Fitting a nanobody to a helical face of a methyltransferase

How does a protein grip a surface where exposed charges sit beside hydrophobic patches? The site on this class I SAM-dependent methyltransferase from Burkholderiaceae is largely helical, mixing arginines and aspartates with alanines and a phenylalanine. A binder must cover the nonpolar parts while leaving the charges with partners or water. All structures and binding outcomes here come from computation, with no experiment behind them.

The target sequence is: MSFSTRYSQYYDLFYHEKNYKAEAAFVTDLLGRYGIVSGHLMDLGCGTGRHAAELAATGFSVSGIDMSFDMLARADARRTSLPGTVAKRLKFQQGDARSVRTEELYDAVVSLFHVASYQTTNADFMAMCHTAATHLPRSGLFLFDCWYGPAVLADPPKVRIKRATSDETAVIRIAEPLMRPHENTVTVNYTIMMTDGKTQCVETVLETHVMRYMFKPEVELMLDLSGFEVLDSVRWMGGELSAADLSATFVARKR

The starting nanobody is: DVQLQESGGGSVQAGGSLTLSCTASGLTNDYYFLGWYRQAPGKERELIATIASDGTARYKDSVQGRFIITRDNTGDNTKSTVTLQMNRLKPEDTAVYYCNTADVETDEQTWGQGTRVTVSS

Structure prediction before any mutation:
Amino acid sequence: MSFSTRYSQYYDLFYHEKNYKAEAAFVTDLLGRYGIVSGHLMDLGCGTGRHAAELAATGFSVSGIDMSFDMLARADARRTSLPGTVAKRLKFQQGDARSVRTEELYDAVVSLFHVASYQTTNADFMAMCHTAATHLPRSGLFLFDCWYGPAVLADPPKVRIKRATSDETAVIRIAEPLMRPHENTVTVNYTIMMTDGKTQCVETVLETHVMRYMFKPEVELMLDLSGFEVLDSVRWMGGELSAADLSATFVARKR
Amino acid sequence: DVQLQESGGGSVQAGGSLTLSCTASGLTNDYYFLGWYRQAPGKERELIATIASDGTARYKDSVQGRFIITRDNTGDNTKSTVTLQMNRLKPEDTAVYYCNTADVETDEQTWGQGTRVTVSS
Repeated sequence: MSFSTRYSQYYDLFYHEKNYKAEAAFVTDLLGRYGIVSGHLMDLGCGTGRHAAELAATGFSVSGIDMSFDMLARADARRTSLPGTVAKRLKFQQGDARSVRTEELYDAVVSLFHVASYQTTNADFMAMCHTAATHLPRSGLFLFDCWYGPAVLADPPKVRIKRATSDETAVIRIAEPLMRPHENTVTVNYTIMMTDGKTQCVETVLETHVMRYMFKPEVELMLDLSGFEVLDSVRWMGGELSAADLSATFVARKR
Repeated sequence: DVQLQESGGGSVQAGGSLTLSCTASGLTNDYYFLGWYRQAPGKERELIATIASDGTARYKDSVQGRFIITRDNTGDNTKSTVTLQMNRLKPEDTAVYYCNTADVETDEQTWGQGTRVTVSS
């Protein structure tokens, strides 16, 4: 799927207030709990590189992978905006999380901000797990978050309107979800209206995203079948995972 | 203010080459994204090539192997020249080509006027 340039700008605008530093600190602390305190990370689905940059700032070398040319162009620009010591620890490569093969091994593979939930079939999710396994030595870690099924079922997603504004652009995003419980997926139809601050021209983009909400037993089974031992499942950003948590974090070790 | 000055467009027969140039001045931050976009008749504007300040280049599949983007930051970070060498041109490369910068953190963009490239069969 190709993204318009204005769509990439919208993505950064909507998520610039997300606390990527705190999220990277959580990821770093969780990796450290299971023995990875430094080394080389693969970031599957890195987007514009905000998590990768924060992880590199903590001392890791990070190889970010994403399918989107536009996202990676922005990730490159972000890298060059960083201090040289941090920038040299970042690199970005185009690839599909299900099939990319570098010729390197990593101390850990991370996949953040629900990239795993875009793997809507068992085959796709297991392909992502196999990508992680191929890039890890024995005892390497695979860490990812996903949309957590118990919370989604208890409080299903609703129509939502979100607005963001900068000097250059005003954005309205309308999200219209449709539940498909037999598949454990939600189809979200987005209408994104972007107004140019200088010309007042409006560009409208329609997108459909299908996301899978996931349950602990199925995730653990698919990880086990992919050669991983599940070490932990916790609330995203910390704490004991409960049925009310919208995002779950899994840590698995390659056997 | 960031200023973009484009040059190098024109008409060429299929298989030919053209070189586009863009001089960016007034850069006040280290966070600029410099790229080339094109807009074919009846189509949306698309990003086709980018280059980071350290020289890292990326290309859309449709131009990979045929187009080469380079960047020269002569003197200081407030001025940059970006060149797009277009080889083995095809009629489908006919478009208006735009130079663009964007601030990575603010999403503020500056566009060139555009330069027309026409490739005849």

Residues are numbered sequentially along each chain, rather than by an antibody scheme. Each trial alters the running best and is compared with it.

What happens with D54Q, in the binder's CDR2? The variant is predicted to bind worse. D54 forms a salt bridge with the target's R79 and rests against T80, whereas the glutamine variant cannot be placed reliably. Glutamine is longer and neutral, so the lost charge pairing is a plausible cause.

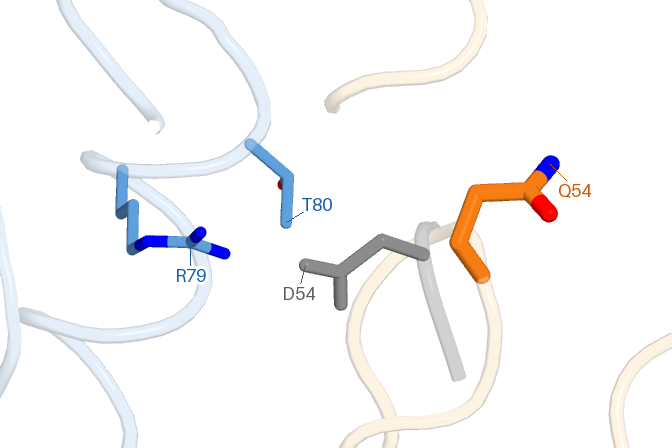
D54Q beside target R79 and T80, with the old side chain gray, the new one orange and target residues blue. Dashes in these pictures mark polar contacts in a single prediction; some don't hold up in repeat predictions, and the text doesn't count them.

How do Y31Q in CDR1 and R58M in CDR2 fare together? They are expected to hurt. The binder's Y31 lies against target S81. Its R58 lies along target F69, L72 and D76, forms a salt bridge with D76 and hydrogen-bonds to the F92 backbone. Methionine can imitate arginine's greasy stem but not its polar tip. The new binding geometry is uncertain, and neither change can be blamed alone.

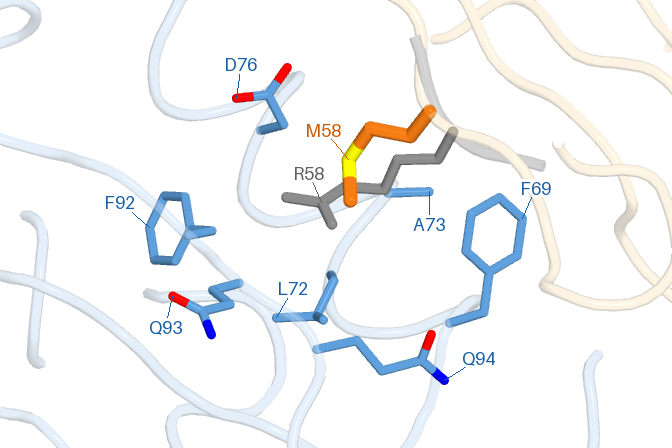
R58M among target F69, L72, D76 and F92.

And R58Y by itself? It scores far below the running best, with no dependable pose. A tyrosine ring could in principle cover the target's F69, but it offers D76 no positive charge, which probably matters.

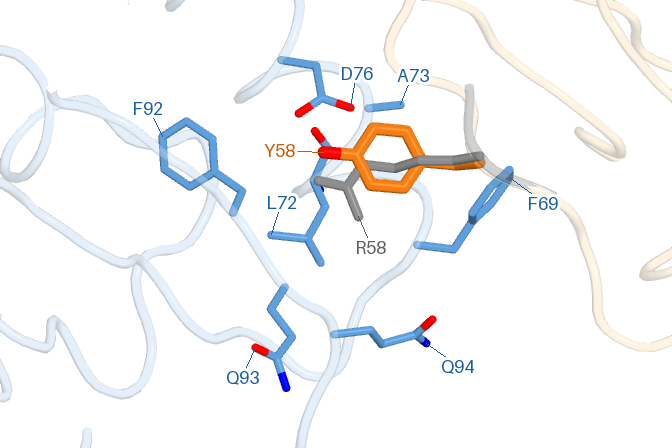
R58Y laid onto the earlier design's pose, near target F69, L72, D76 and F92.

What about A102L and E108R, both in CDR3? The pair is computed to be favorable and becomes the running best. Where alanine only grazes the target's R74, leucine settles against it. E108 sits near the target's likewise negative E168, while R108 has no consistent partner at this stage. Elsewhere, binder F33 gains contact with target A77, and binder E44 no longer sits near the like charge of target E203. The binder's A52 loses touch with D76, and its S53 loses a hydrogen bond to T80. Better packing and less repulsion may both contribute, but their shares cannot be separated.

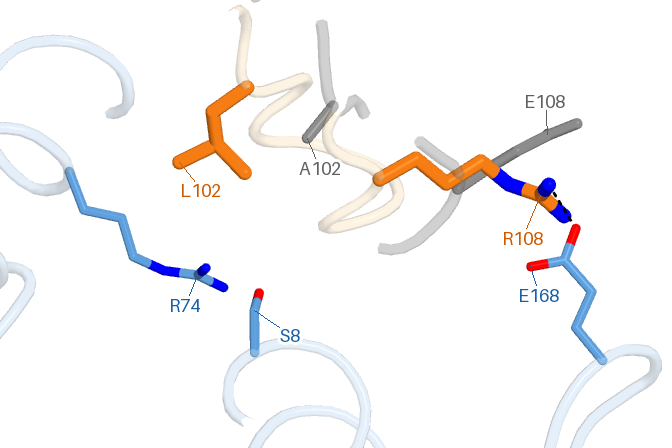
A102L and E108R, with target S8, R74 and E168.

Do D30S in CDR1 and Q109A in CDR3 make a difference? Together they are predicted to be harmless, scoring about level, and are not kept. The binder's D30 just brushes target T80, and serine makes no lasting contact. Binder Q109, which hydrogen-bonds to target Q9 in the starting design, has no regular partner by now, and alanine only skims D167. Both positions seem peripheral.

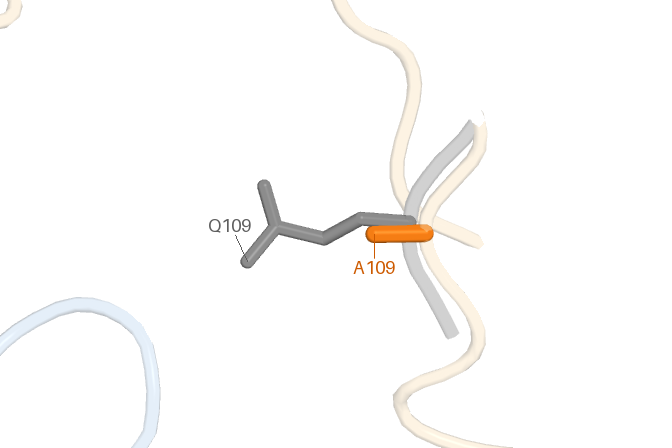
Q109A, with the old binder laid onto the new pose and no target residue close enough to draw.

What does T50I do in CDR2? It is predicted to bind far worse. The binder's threonine sits against target A73, and with isoleucine no convincing pose emerges. A hydrophobic group might seem to suit an alanine neighbor, but the extra bulk may not fit, or the hydroxyl may be needed.

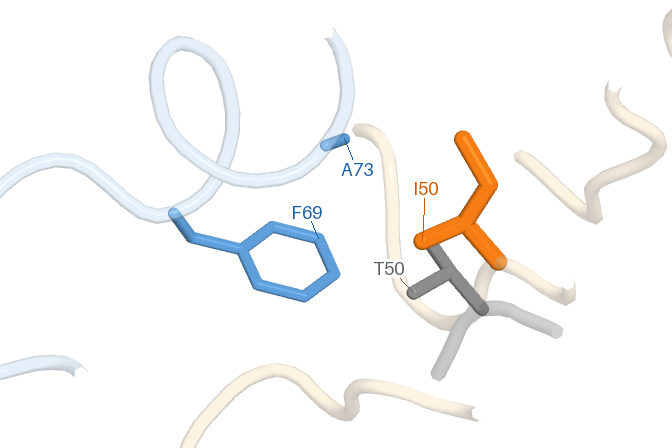
T50I beside target F69 and A73.

How does R58F in CDR2 do alongside R108Q in CDR3? The combination is computed to be strongly unfavorable, and its placement is unreliable. Phenylalanine cannot reproduce R58's bonds to target D76 and F92, while the binder's R108 has no stable contact to lose. That casts suspicion on position 58, without isolating it.

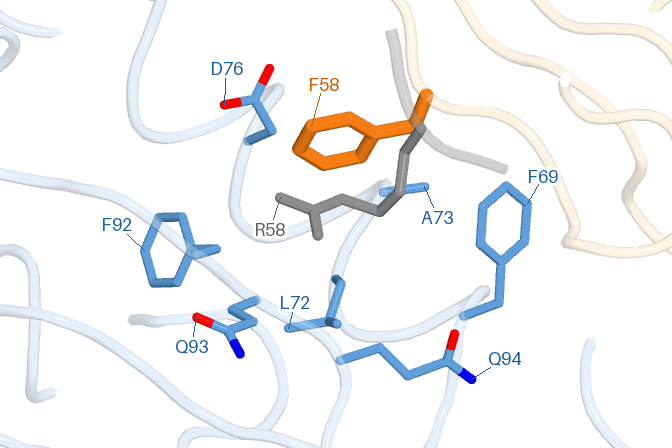
R58F among target F69, L72, D76 and F92.

Where does R58N land? It scores far below the running best, again without a trustworthy pose. Asparagine can donate hydrogen bonds, but it is short and uncharged. Polarity alone apparently cannot replace arginine's reach across target F69 and L72 or its pairing with D76.

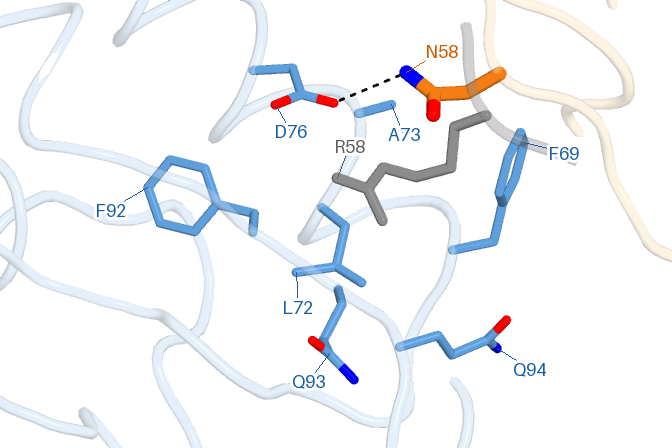
R58N near target F69, L72, D76 and F92.

What if R58F comes with Y59I, its CDR2 neighbor? This is expected to hurt greatly. The binder's Y59 makes only glancing contact with target F69, and the variant's contacts cannot be assigned with confidence. The effect of Y59I itself is unknown, but every variant lacking R58 shares the loss of its charged tip.

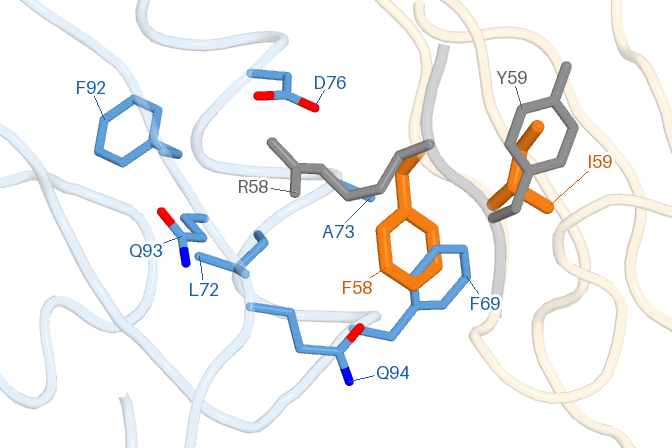
R58F and Y59I laid onto the earlier design's pose, near target F69, L72, D76 and F92.

What comes of F33L, in CDR1? It is predicted to bind far better and becomes the running best. Phenylalanine touches target A77, while leucine reaches both A73 and A77. The binder's A52 also regains contact with D76, and its S53 recovers the hydrogen bond to T80. Those alanines lie one helical turn apart, and the smaller leucine may nestle against them in a way that lets CDR2 close in.

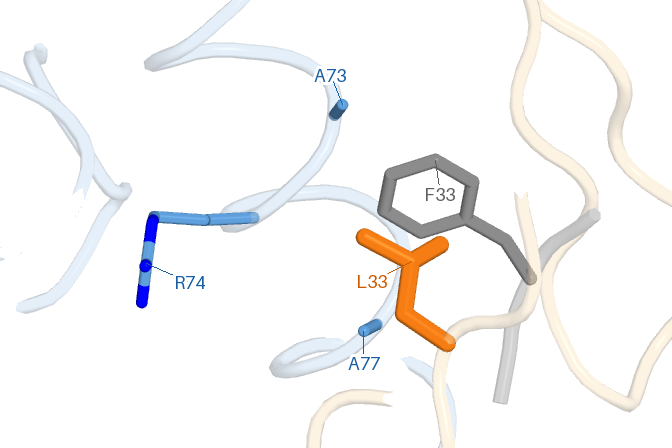
F33L against target A73, R74 and A77.

Now take L33I at the same position: what follows? It is predicted to be very harmful. Isoleucine still touches target A73 and A77, although the bond from binder S53 to T80 disappears. The contacts hardly explain so large a drop. The two side chains are isomers, so isoleucine's branching next to the backbone may be what spoils the fit.

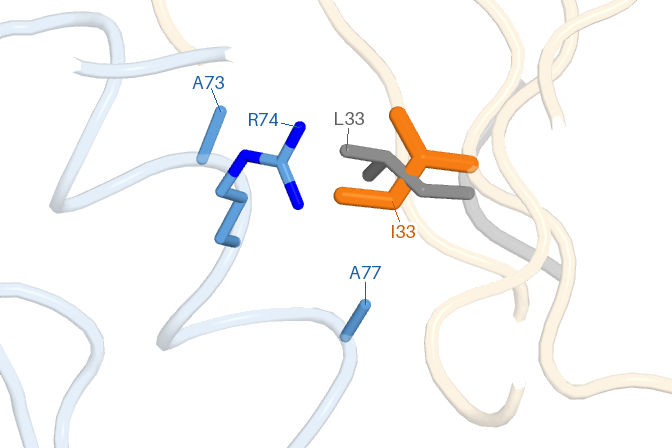
L33I against target A73, R74 and A77.

How does A52V, in CDR2, turn out? It is expected to help and is carried forward. Alanine meets only the target's D76, whereas valine spans D76, A77 and T80. Its two added methyl groups probably fill space along the helix. The design gains even though binder S53 loses its bond to T80, which suggests that bond is dispensable.

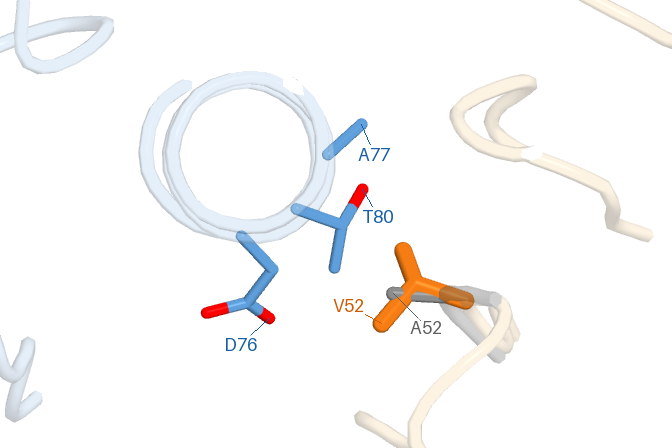
A52V against target D76, A77 and T80.

And V52I, in the same spot? It scores below the running best. Isoleucine touches the same three target residues, while the binder's T56 loses its hydrogen bond to target R79. The extra carbon may nudge the loop outward, so valine looks like the best size of the three tried.

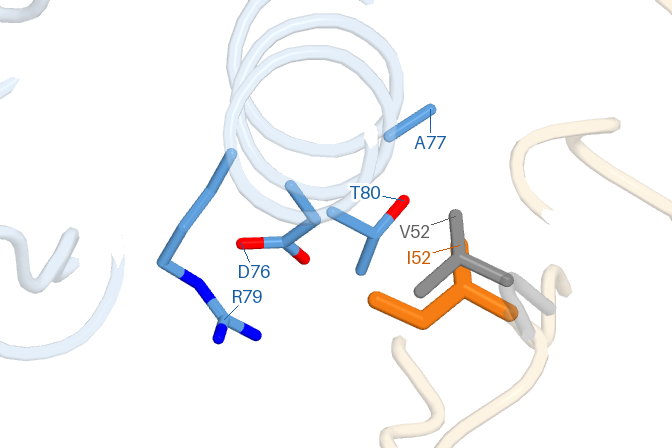
V52I with target D76, A77, R79 and T80.

What is the effect of D107E, in CDR3? It is computed to be roughly neutral, and aspartate stays. The binder's D107 forms a salt bridge with target R74, touches L13 and hydrogen-bonds through its backbone to S166. Glutamate gives up the R74 and S166 bonds, keeps L13, and adds contact with D12 and a hydrogen bond to the L13 backbone. Both acids sit near the negative D12, and the gains and losses appear to cancel.

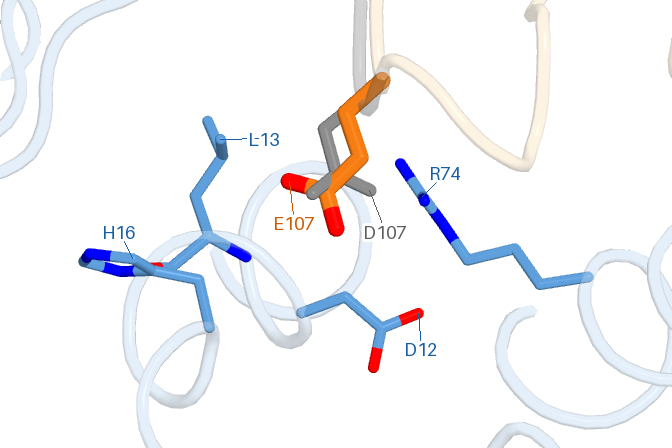
D107E among target D12, L13, H16 and R74.

Does S53Y, in CDR2, shift the prediction? It scores about the same and is not adopted. The binder's serine by now scarcely reaches target T80, and tyrosine finds no persistent partner, so the ring probably faces solvent.

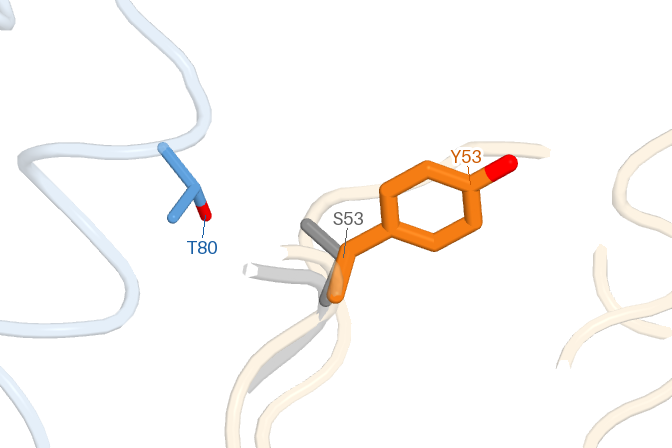
S53Y near target T80.

The overall best carries F33L, A52V, A102L and E108R. It is predicted to bind far better than the start, and its interface is modelled with confidence. In this model the binder's R108 does have a partner, forming a salt bridge with target D167.

Its sequence is: DVQLQESGGGSVQAGGSLTLSCTASGLTNDYYLLGWYRQAPGKERELIATIVSDGTARYKDSVQGRFIITRDNTGDNTKSTVTLQMNRLKPEDTAVYYCNTLDVETDRQTWGQGTRVTVSS

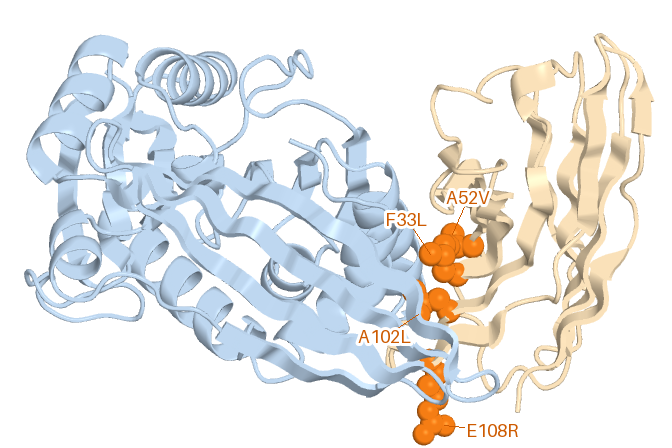
The final complex, with the target pale blue, the binder pale orange and the side chains that differ from the start as orange spheres.

So what does this target want from a binder? The predictions favor closely fitted, modestly sized side chains along its helix from F69 to S81: binder L33 over A73 and A77, V52 across D76, A77 and T80, and T50 against A73. Around these they favor complementary charges, above all binder R58, which pairs with target D76 and bonds to the F92 backbone, and also binder D54 facing R79. In CDR3, L102 against target R74 and R108 near the acidic D167 and E168 are favored as a pair.

The predictions argue against replacing the binder's R58, swapping its D54 for glutamine, keeping phenylalanine at 33, or putting isoleucine at 33, 50 or 52. Binder positions 30, 53, 107 and 109 tolerate the changes tried, with no computed gain. On this helix, shape seems to count for more than added hydrophobic bulk.